The target is a pentapeptide repeat-containing protein from Spiroplasma: MKTLKDMIKDLTGVTVEKEKINKYLESERLDLEGANLECVYLEDANLECADLRGADLEDANLRCADLKDADLRGANLKDANLECADLRGADLEDADLRGADLYGANLRGADLYGANLECVDLEDANLRGADLYGIKITKKQLEQLTIEED

The starting design is a minibinder of 75 residues: MSEEFEKFKKLAKEGAASQNLLAVLVFFQGYERKVEKYGVFSEEEQEMATDLFAELKSVMPPEKIEEFKEFLKED

Backbone model:
């Protein structure tokens, strides 16, 4: 199989190791605003501080991804897998998370102002310090959140 | 071709239409991780993904490719 390293060599003529590619993606604040990333496979990806405003991440696999301090305002995360994702400090204002899996996700300090959380699995998610003003949830979900705050 | 690979092709082409090199790199890095972890694409499909990446090069602004190349050469 040709690797990403091999493909980059074909593109640029430069041979680099995986660590340099990771460093490039981390050294640029990833500008993915409005990108179509539907169904993308980003399990364990490093997206810390990425600009994902309005990005389409419907059905994306973001399991255990690092989204710390990412800007996800208005992003489409419908049915995304965010299980165990690190969303500490992420800005999810007005994001559409309907049907997303946030089981075990770390949302500490995240901004969820106006986000749509209907049918979201929030079991074991850490919502300490998150801004939940104006979220859309079902009555059943609201009852679950009240119980789990204990 | 598997249904999953056909979706991969479609989304990669849509990313290149945006001319966003970072999105393309993130997309292909993710699929490389998936292949390494699960072995989900046939050898033929993996070869076609390489060809697809080369095809996407033709739609990228040359300036963006040169900026990337210069970064890769930094010590």
């Amino acid at each position: 199989m040709k690797t990403l390293k091999d493909m980059i060599k074909d593109l640029t003529g430069v041979t680099v190791e995986k660590e340099k590619i990771n460093k490039y993606l981390e050294s640029e604040r990833l500008d993915l605003e409005g990108a179509n990333l539907e169904c993308v496979y980003l399990e364990d990806a490093n997206l810390e501080c990425a600009d994902l405003r309005g990005a389409d991440l419907e059905d994306a696999n973001l399991r255990c991804a690092d989204l710390k301090d990412a800007d996800l305002r208005g992003a489409n995360l419908k049915d995304a897998n965010l299980e165990c994702a690190d969303l500490r400090g992420a800005d999810l204002e007005d994001a559409d998370l309907r049907g997303a899996d946030l089981y075990g996700a770390n949302l500490r300090g995240a901004d969820l102002y106006g986000a749509n959380l209907e049918c979201v699995d929030l079991e074991d998610a850490n919502l300490r310090g998150a801004d939940l003003y104006g979220i859309k949830i079902t009555k059943k979900q609201l009852e679950q959140l009240t119980i789990e705050e204990d | 071709m598997s249904e999953e690979f056909e979706k991969f092709k479609k989304l990669a082409k849509e990313g290149a239409a945006s001319q966003n090199l970072l999105a393309v790199l993130v997309f292909f890095q993710g699929y490389e991780r998936k292949v390494e972890k699960y072995g989900v694409f046939s050898e033929e499909e993996q070869e076609m993904a390489t060809d697809l990446f080369a095809e996407l090069k033709s739609v990228m602004p040359p300036e963006k490719i040169e900026e990337f190349k210069e970064f890769l050469k930094e010590d």

The site has two parts. The target's helices present a hydrophobic face of Leu4, Met7, Ile8, Leu11, Tyr24 and Leu25, which meets the binder's second, third and fourth helices. Beside it, the target's loops from Glu28 to Glu43 mix nonpolar and acidic side chains and meet the binder's first two helices. All structures and binding outcomes here are computed rather than measured.

## Step 1: F53N

Is the F53N variant a stronger or weaker binder than the starting design? Weaker, by prediction, so the change is dropped. Phe53, in the binder's third helix, rests against the target's Met7 and Leu11. Asparagine is smaller and polar, probably a poor cover for those greasy side chains, and the variant has no reliably modelled position on the target.

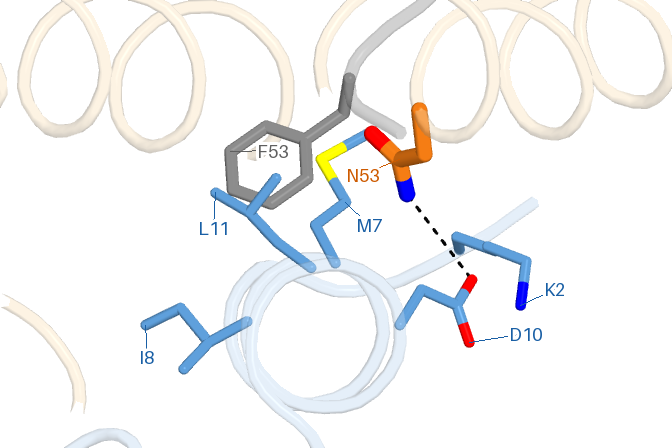
F53N near the target's Met7 and Leu11, with the old side chain gray, the new one orange and target residues blue. Each close-up shows one of several predicted models, with close polar atoms joined by dashes; the text counts only contacts that most of the models share.

## Step 2: L72D

What does L72D do to binding? It probably reduces it, though the prediction leaves some doubt, and we keep leucine. In the binder's fourth helix, Leu72 touches the target's Val14 and Val16. Aspartate would bring a charge to those valines, but the variant cannot be placed with confidence.

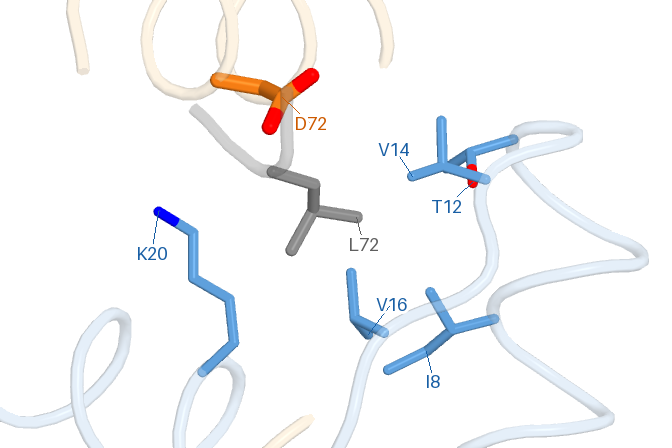
L72D, laid onto the earlier design's pose, beside the target's Val14 and Val16.

## Step 3: F27Y and T50F

Would you call F27Y with T50F better, worse or a tie? A predicted tie, so neither is kept. In the binder's second helix, Tyr27 retains phenylalanine's contact with the target's Val40, adds Leu37, and hydrogen-bonds to the backbone of Asn36 and Glu38. In the third, Phe50 reaches the target's Asp6, Met7 and Asp10 as well as Lys2, threonine's partner. More contacts need not mean a better design.

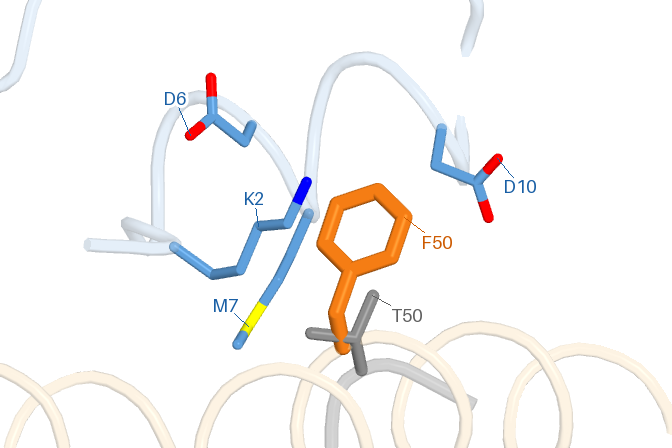
T50F with the target's Lys2, Asp6, Met7 and Asp10.

## Step 4: F53T

Does F53T strengthen or weaken binding? It weakens predicted binding, and the binder keeps Phe53. No dependable complex emerges. Threonine has a methyl group, but is probably too short and polar to replace a ring against the target's Met7 and Leu11.

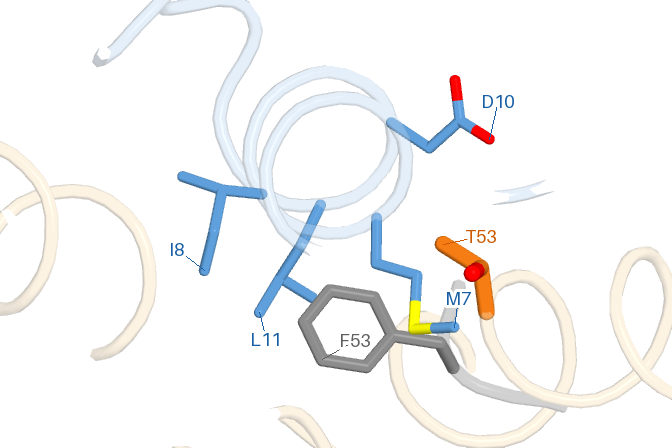
F53T with the target's Met7, Ile8, Asp10 and Leu11.

## Step 5: F53M

What follows for binding from F53M? A predicted reduction, so the starting design stands. Again the variant's placement is uncertain. Since methionine is hydrophobic, greasiness alone seems insufficient: the target's Met7 and Leu11 may prefer a broad, rigid ring to a flexible chain.

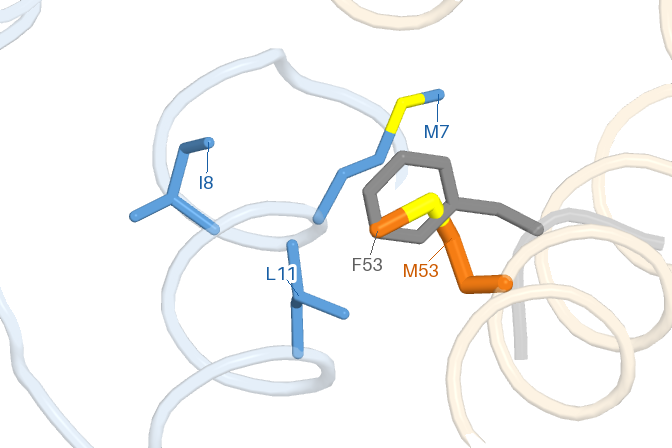
F53M with the target's Met7, Ile8 and Leu11.

## Step 6: L11A and G15L

Is L11A with G15L better, worse or a tie? Far better in the prediction, and both changes are carried forward. In the binder's first helix, Leu11 lay against the target's Glu38, whereas Ala11 only grazes Asn36. Binder Gly15 had no steady partner, and Leu15 now meets the target's Ala35.

Moving a leucine from an acidic neighbour to a nonpolar one plausibly helps, and replacing glycine may steady the helix. Because the changes come together, we cannot divide the credit.

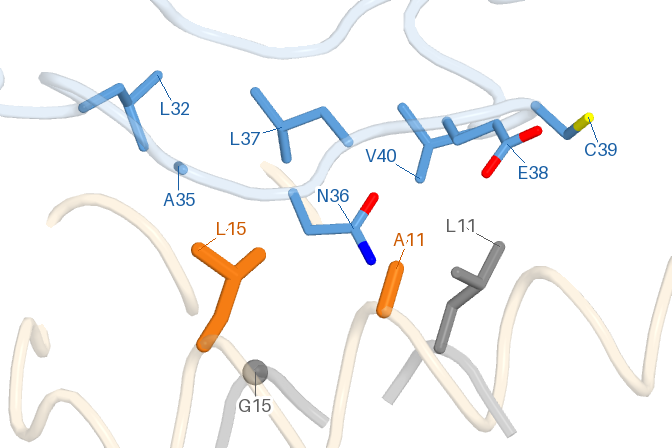
L11A and G15L with the target's Ala35, Asn36 and Glu38.

## Step 7: N20L and L25Q

Does N20L with L25Q bind more strongly or more weakly than the best design so far? Far more weakly, by prediction, and both are dropped. The binder's loop residue Asn20 hydrogen-bonds to the backbone of target Asp31, while its second-helix Leu25 nestles against the target's Ile8, Tyr24 and Leu25. The variant gives no trustworthy arrangement. A leucine side chain cannot make that hydrogen bond, and glutamine brings polarity to an oily patch, so either could be responsible.

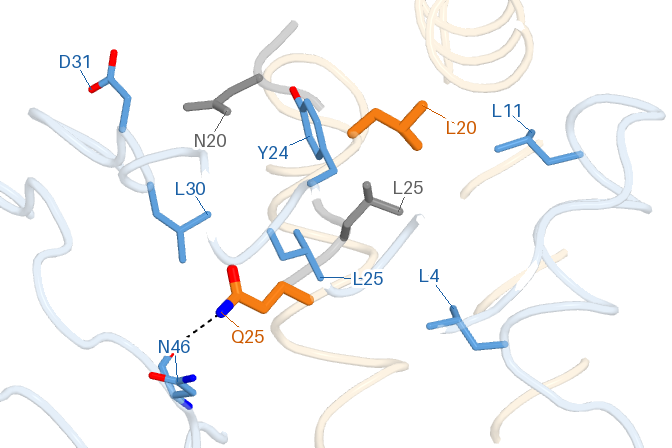
N20L and L25Q with the target's Tyr24, Leu25 and Asp31.

## Step 8: L22R

How does L22R affect binding? It enhances predicted binding and joins the best design so far. In the binder's second helix, Leu22 touched the target's Tyr24, Leu25, Glu28 and Leu30. Arginine keeps all but Leu30, and adds a salt bridge to Glu28 and hydrogen bonds to Ser27 and the backbone of Tyr24. Its long stem and charged tip seem well suited to this border between hydrophobic and acidic surface.

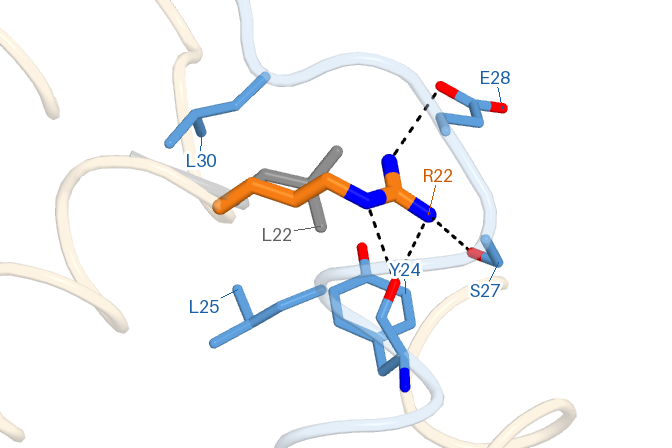
L22R with the target's Tyr24, Ser27 and Glu28.

## Step 9: R22Y and V26D

Where does R22Y with V26D fall: better, worse or level? Far worse, as computed, and neither stays. The complex is too uncertain to read. Tyrosine cannot reproduce the salt bridge from binder Arg22 to target Glu28, and a helical turn away, aspartate replaces a valine lying against the target's Leu25 and Leu30. Both are plausible costs.

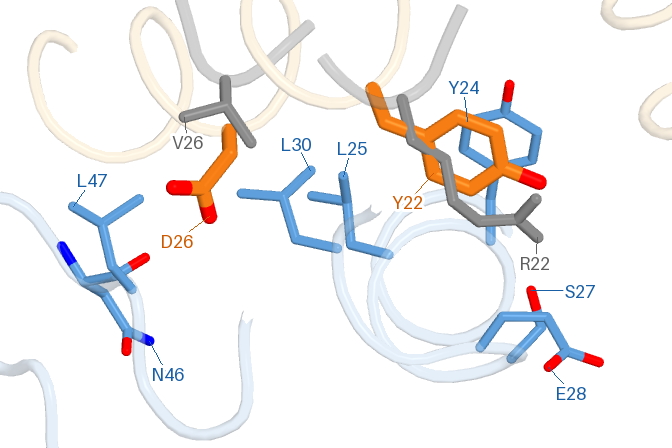
R22Y and V26D with the target's Leu25, Glu28 and Leu30.

## Step 10: F28L and K37Y

Do F28L and K37Y together make a stronger or weaker binder? A far weaker one, in the model, so we discard both. In the binder's second helix, Phe28 sat against target Met7, while Leu28 only brushes it and its neighbours. Further along, binder Lys37 formed a salt bridge with target Glu43, while Tyr37 finds no lasting partner. Looser packing, the lost charge pair, or both may account for the fall.

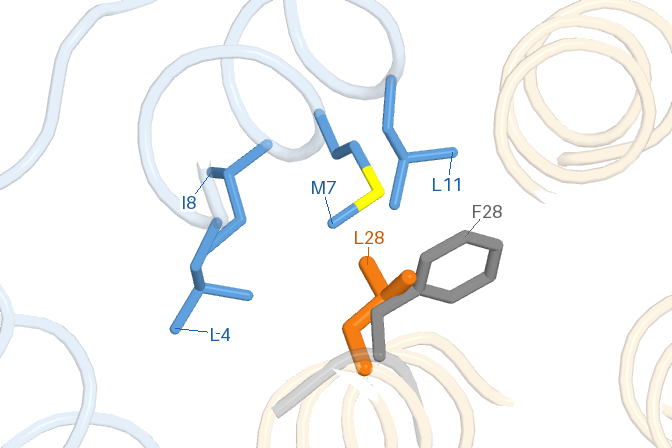
F28L with the target's Leu4, Met7, Ile8 and Leu11.

## Step 11: F27L

What is the consequence of F27L for binding? A predicted enhancement, and we carry it forward. Binder Phe27 leaned on the target's Leu37 and Val40, whereas leucine only skims Leu37 and Leu42. Elsewhere, binder Leu15 gains target Leu32, and binder Gln29 loses target Leu4. A smaller side chain may let the first helix settle against the loops, but the contacts do not clearly explain the gain.

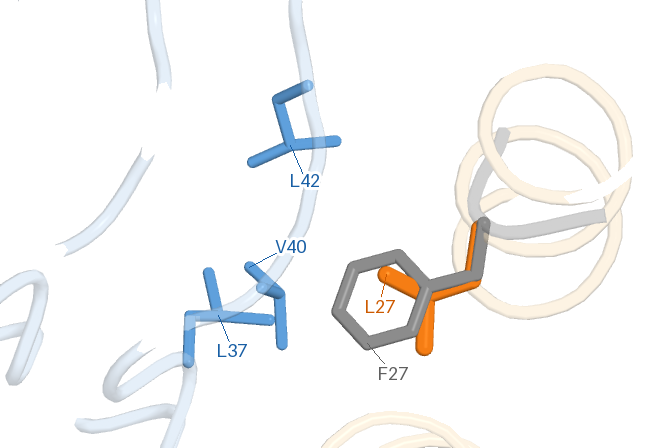
F27L with the target's Leu37, Val40 and Leu42.

## Step 12: F68Y

Is F68Y better, worse or a tie? Worse, by prediction, so phenylalanine stays. Either ring, in the binder's fourth helix, contacts the target's Ile8, Thr12 and Tyr24. Those unchanged partners offer no explanation, though partly burying a hydroxyl may carry a cost.

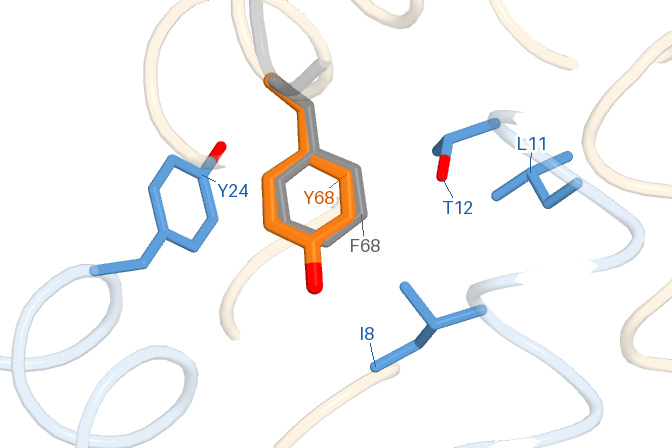
F68Y with the target's Ile8, Thr12 and Tyr24.

## Step 13: R22I and V26Y

Is binding stronger or weaker with R22I and V26Y? The prediction is far weaker, and neither is kept. Binder Ile22 still touches the target's Tyr24, Leu25 and Glu28, but lacks arginine's salt bridge and hydrogen bonds. Binder Tyr26 keeps valine's partners, target Leu25 and Leu30, and extends to Ala45, Asn46 and Leu47, with a hydrogen bond to the Asn46 backbone. That reach may fail to repay the loss of arginine, or the bulky ring may itself be a burden.

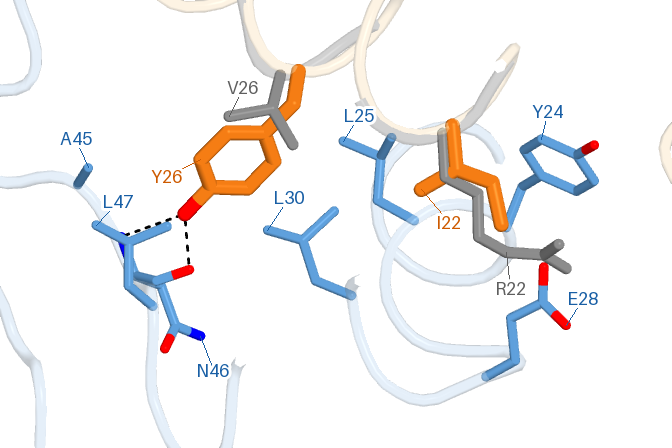
R22I and V26Y with the target's Tyr24, Glu28, Leu30 and Asn46.

## Step 14: E32D

What does E32D do to binding? It leaves predicted binding about the same, and we retain glutamate. From the binder's second helix, both acids touch the target's Thr3 and Leu4 and hydrogen-bond to the Leu4 backbone. The shorter one apparently reaches well enough.

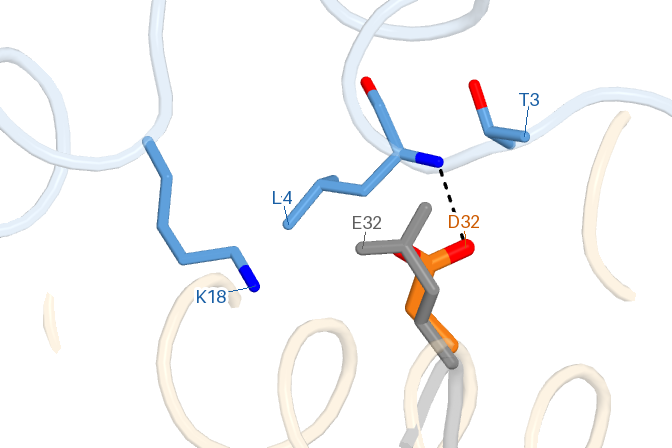
E32D with the target's Thr3, Leu4 and Lys18.

## Step 15: E4R and K34G

Would you mark E4R with K34G as better, worse or even? About even, as computed, so neither is adopted. In the binder's first helix, Glu4 hardly reached the target's Cys39 and Tyr41. Arginine contacts both and hydrogen-bonds to the backbone of Cys39 and Asp59. In the second helix, glycine gives up lysine's contact with target Tyr41, which binder Tyr38 also loses. Gain and loss may cancel, or neither may matter much.

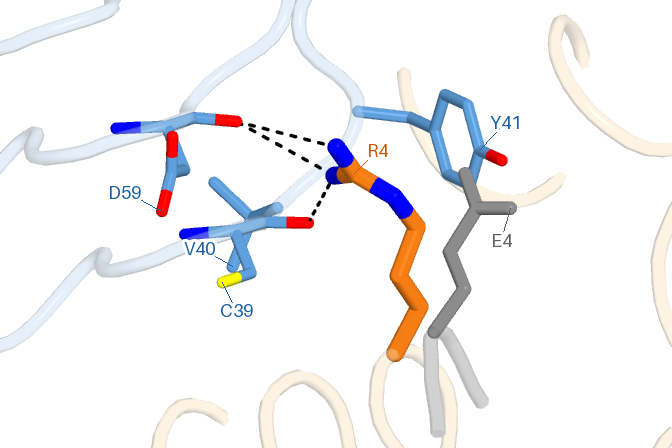
E4R with the target's Cys39, Tyr41 and Asp59.

## Step 16: L72D in the current design

How does L72D affect binding in the best design so far? It greatly reduces predicted binding, and leucine stays. Binder Leu72 covered the target's Val14 and Val16, while aspartate makes only glancing contact with Thr15, Val16 and Lys20. Next door, binder Phe71 loses its hold on target Lys20, and binder Lys73 loses target Val14. A charge here appears to loosen the end of the helix, supporting the tentative result of step 2.

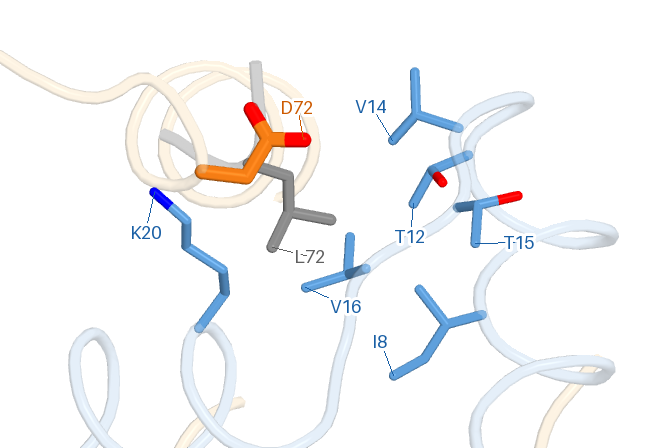
L72D with the target's Val14, Thr15, Val16 and Lys20.

## Step 17: A49Y and F53L

Does A49Y with F53L give a stronger or weaker binder? Far weaker, by prediction, and both are dropped. In the binder's third helix, Ala49 had no consistent partner, while tyrosine meets the target's Lys2, Asp6 and Met7 and hydrogen-bonds to Asp10 and nearby backbone. Binder Phe53, however, by now spans the target's Leu4, Met7, Ile8 and Leu11, and leucine reaches only Asp10 and Leu11. The lost ring is a likely cause, though this pair cannot establish that.

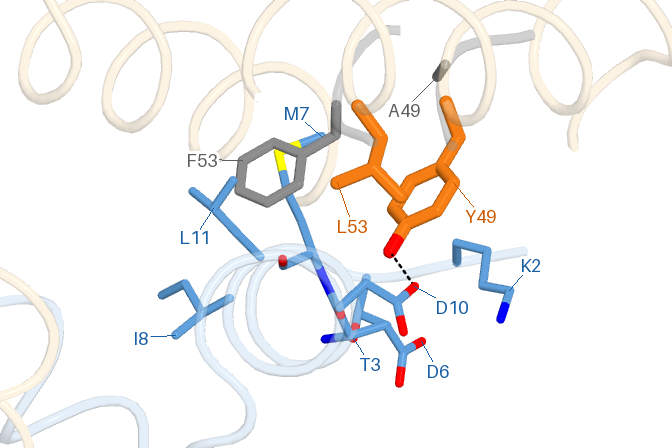
A49Y and F53L with the target's Asp6, Met7, Asp10 and Leu11.

## Step 18: F53L

Is F53L alone better, worse or a tie? Far worse in the model, so the binder keeps Phe53. Of the ring's target partners, Leu4, Met7, Ile8 and Leu11, leucine retains only Met7. This change is enough for a large predicted loss without A49Y, probably because leucine covers too little of the patch.

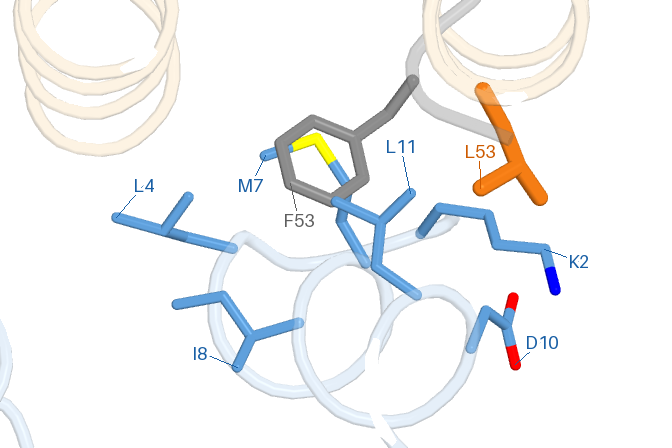
F53L with the target's Leu4, Met7, Ile8 and Leu11.

## What does this target want?

The best design overall carries L11A, G15L, L22R and F27L. It has a confidently modelled interface and is predicted to bind far better than the start.

Its sequence is: MSEEFEKFKKAAKELAASQNLRAVLVLFQGYERKVEKYGVFSEEEQEMATDLFAELKSVMPPEKIEEFKEFLKED

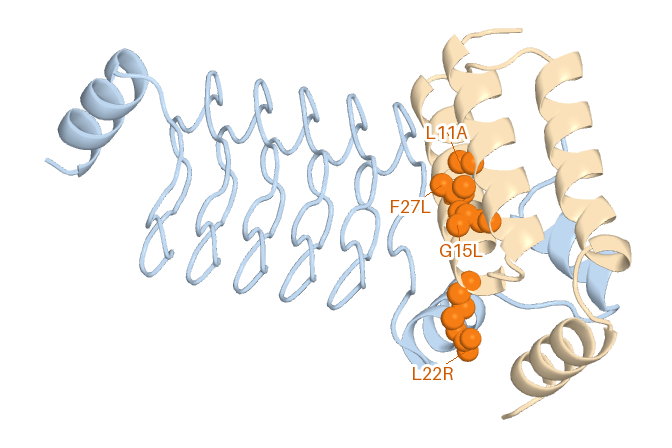
The whole final complex, with the target pale blue, the binder pale orange and the side chains that differ from the start as orange spheres.

Around the target's helices, the predictions favor closely fitting hydrophobic side chains. The clearest case is binder Phe53, where asparagine, threonine, methionine and leucine all fall short. They also favor phenylalanine over tyrosine at binder position 68, and leucine over aspartate at 72. The binder's Leu25, Val26 and Phe28, like its polar Asn20 and Lys37, look worth keeping, though that evidence comes only from paired changes.

At the edge of the hydrophobic face, the predictions favor arginine at binder position 22, paired with target Glu28. Against the loops, they favor the binder's Ala11 and Leu15 together, and leucine over an aromatic ring at 27. Either acid serves at binder position 32. They argue against placing charged or polar groups on the hydrophobic patches, and against trading a well-fitted side chain for extra contacts nearby.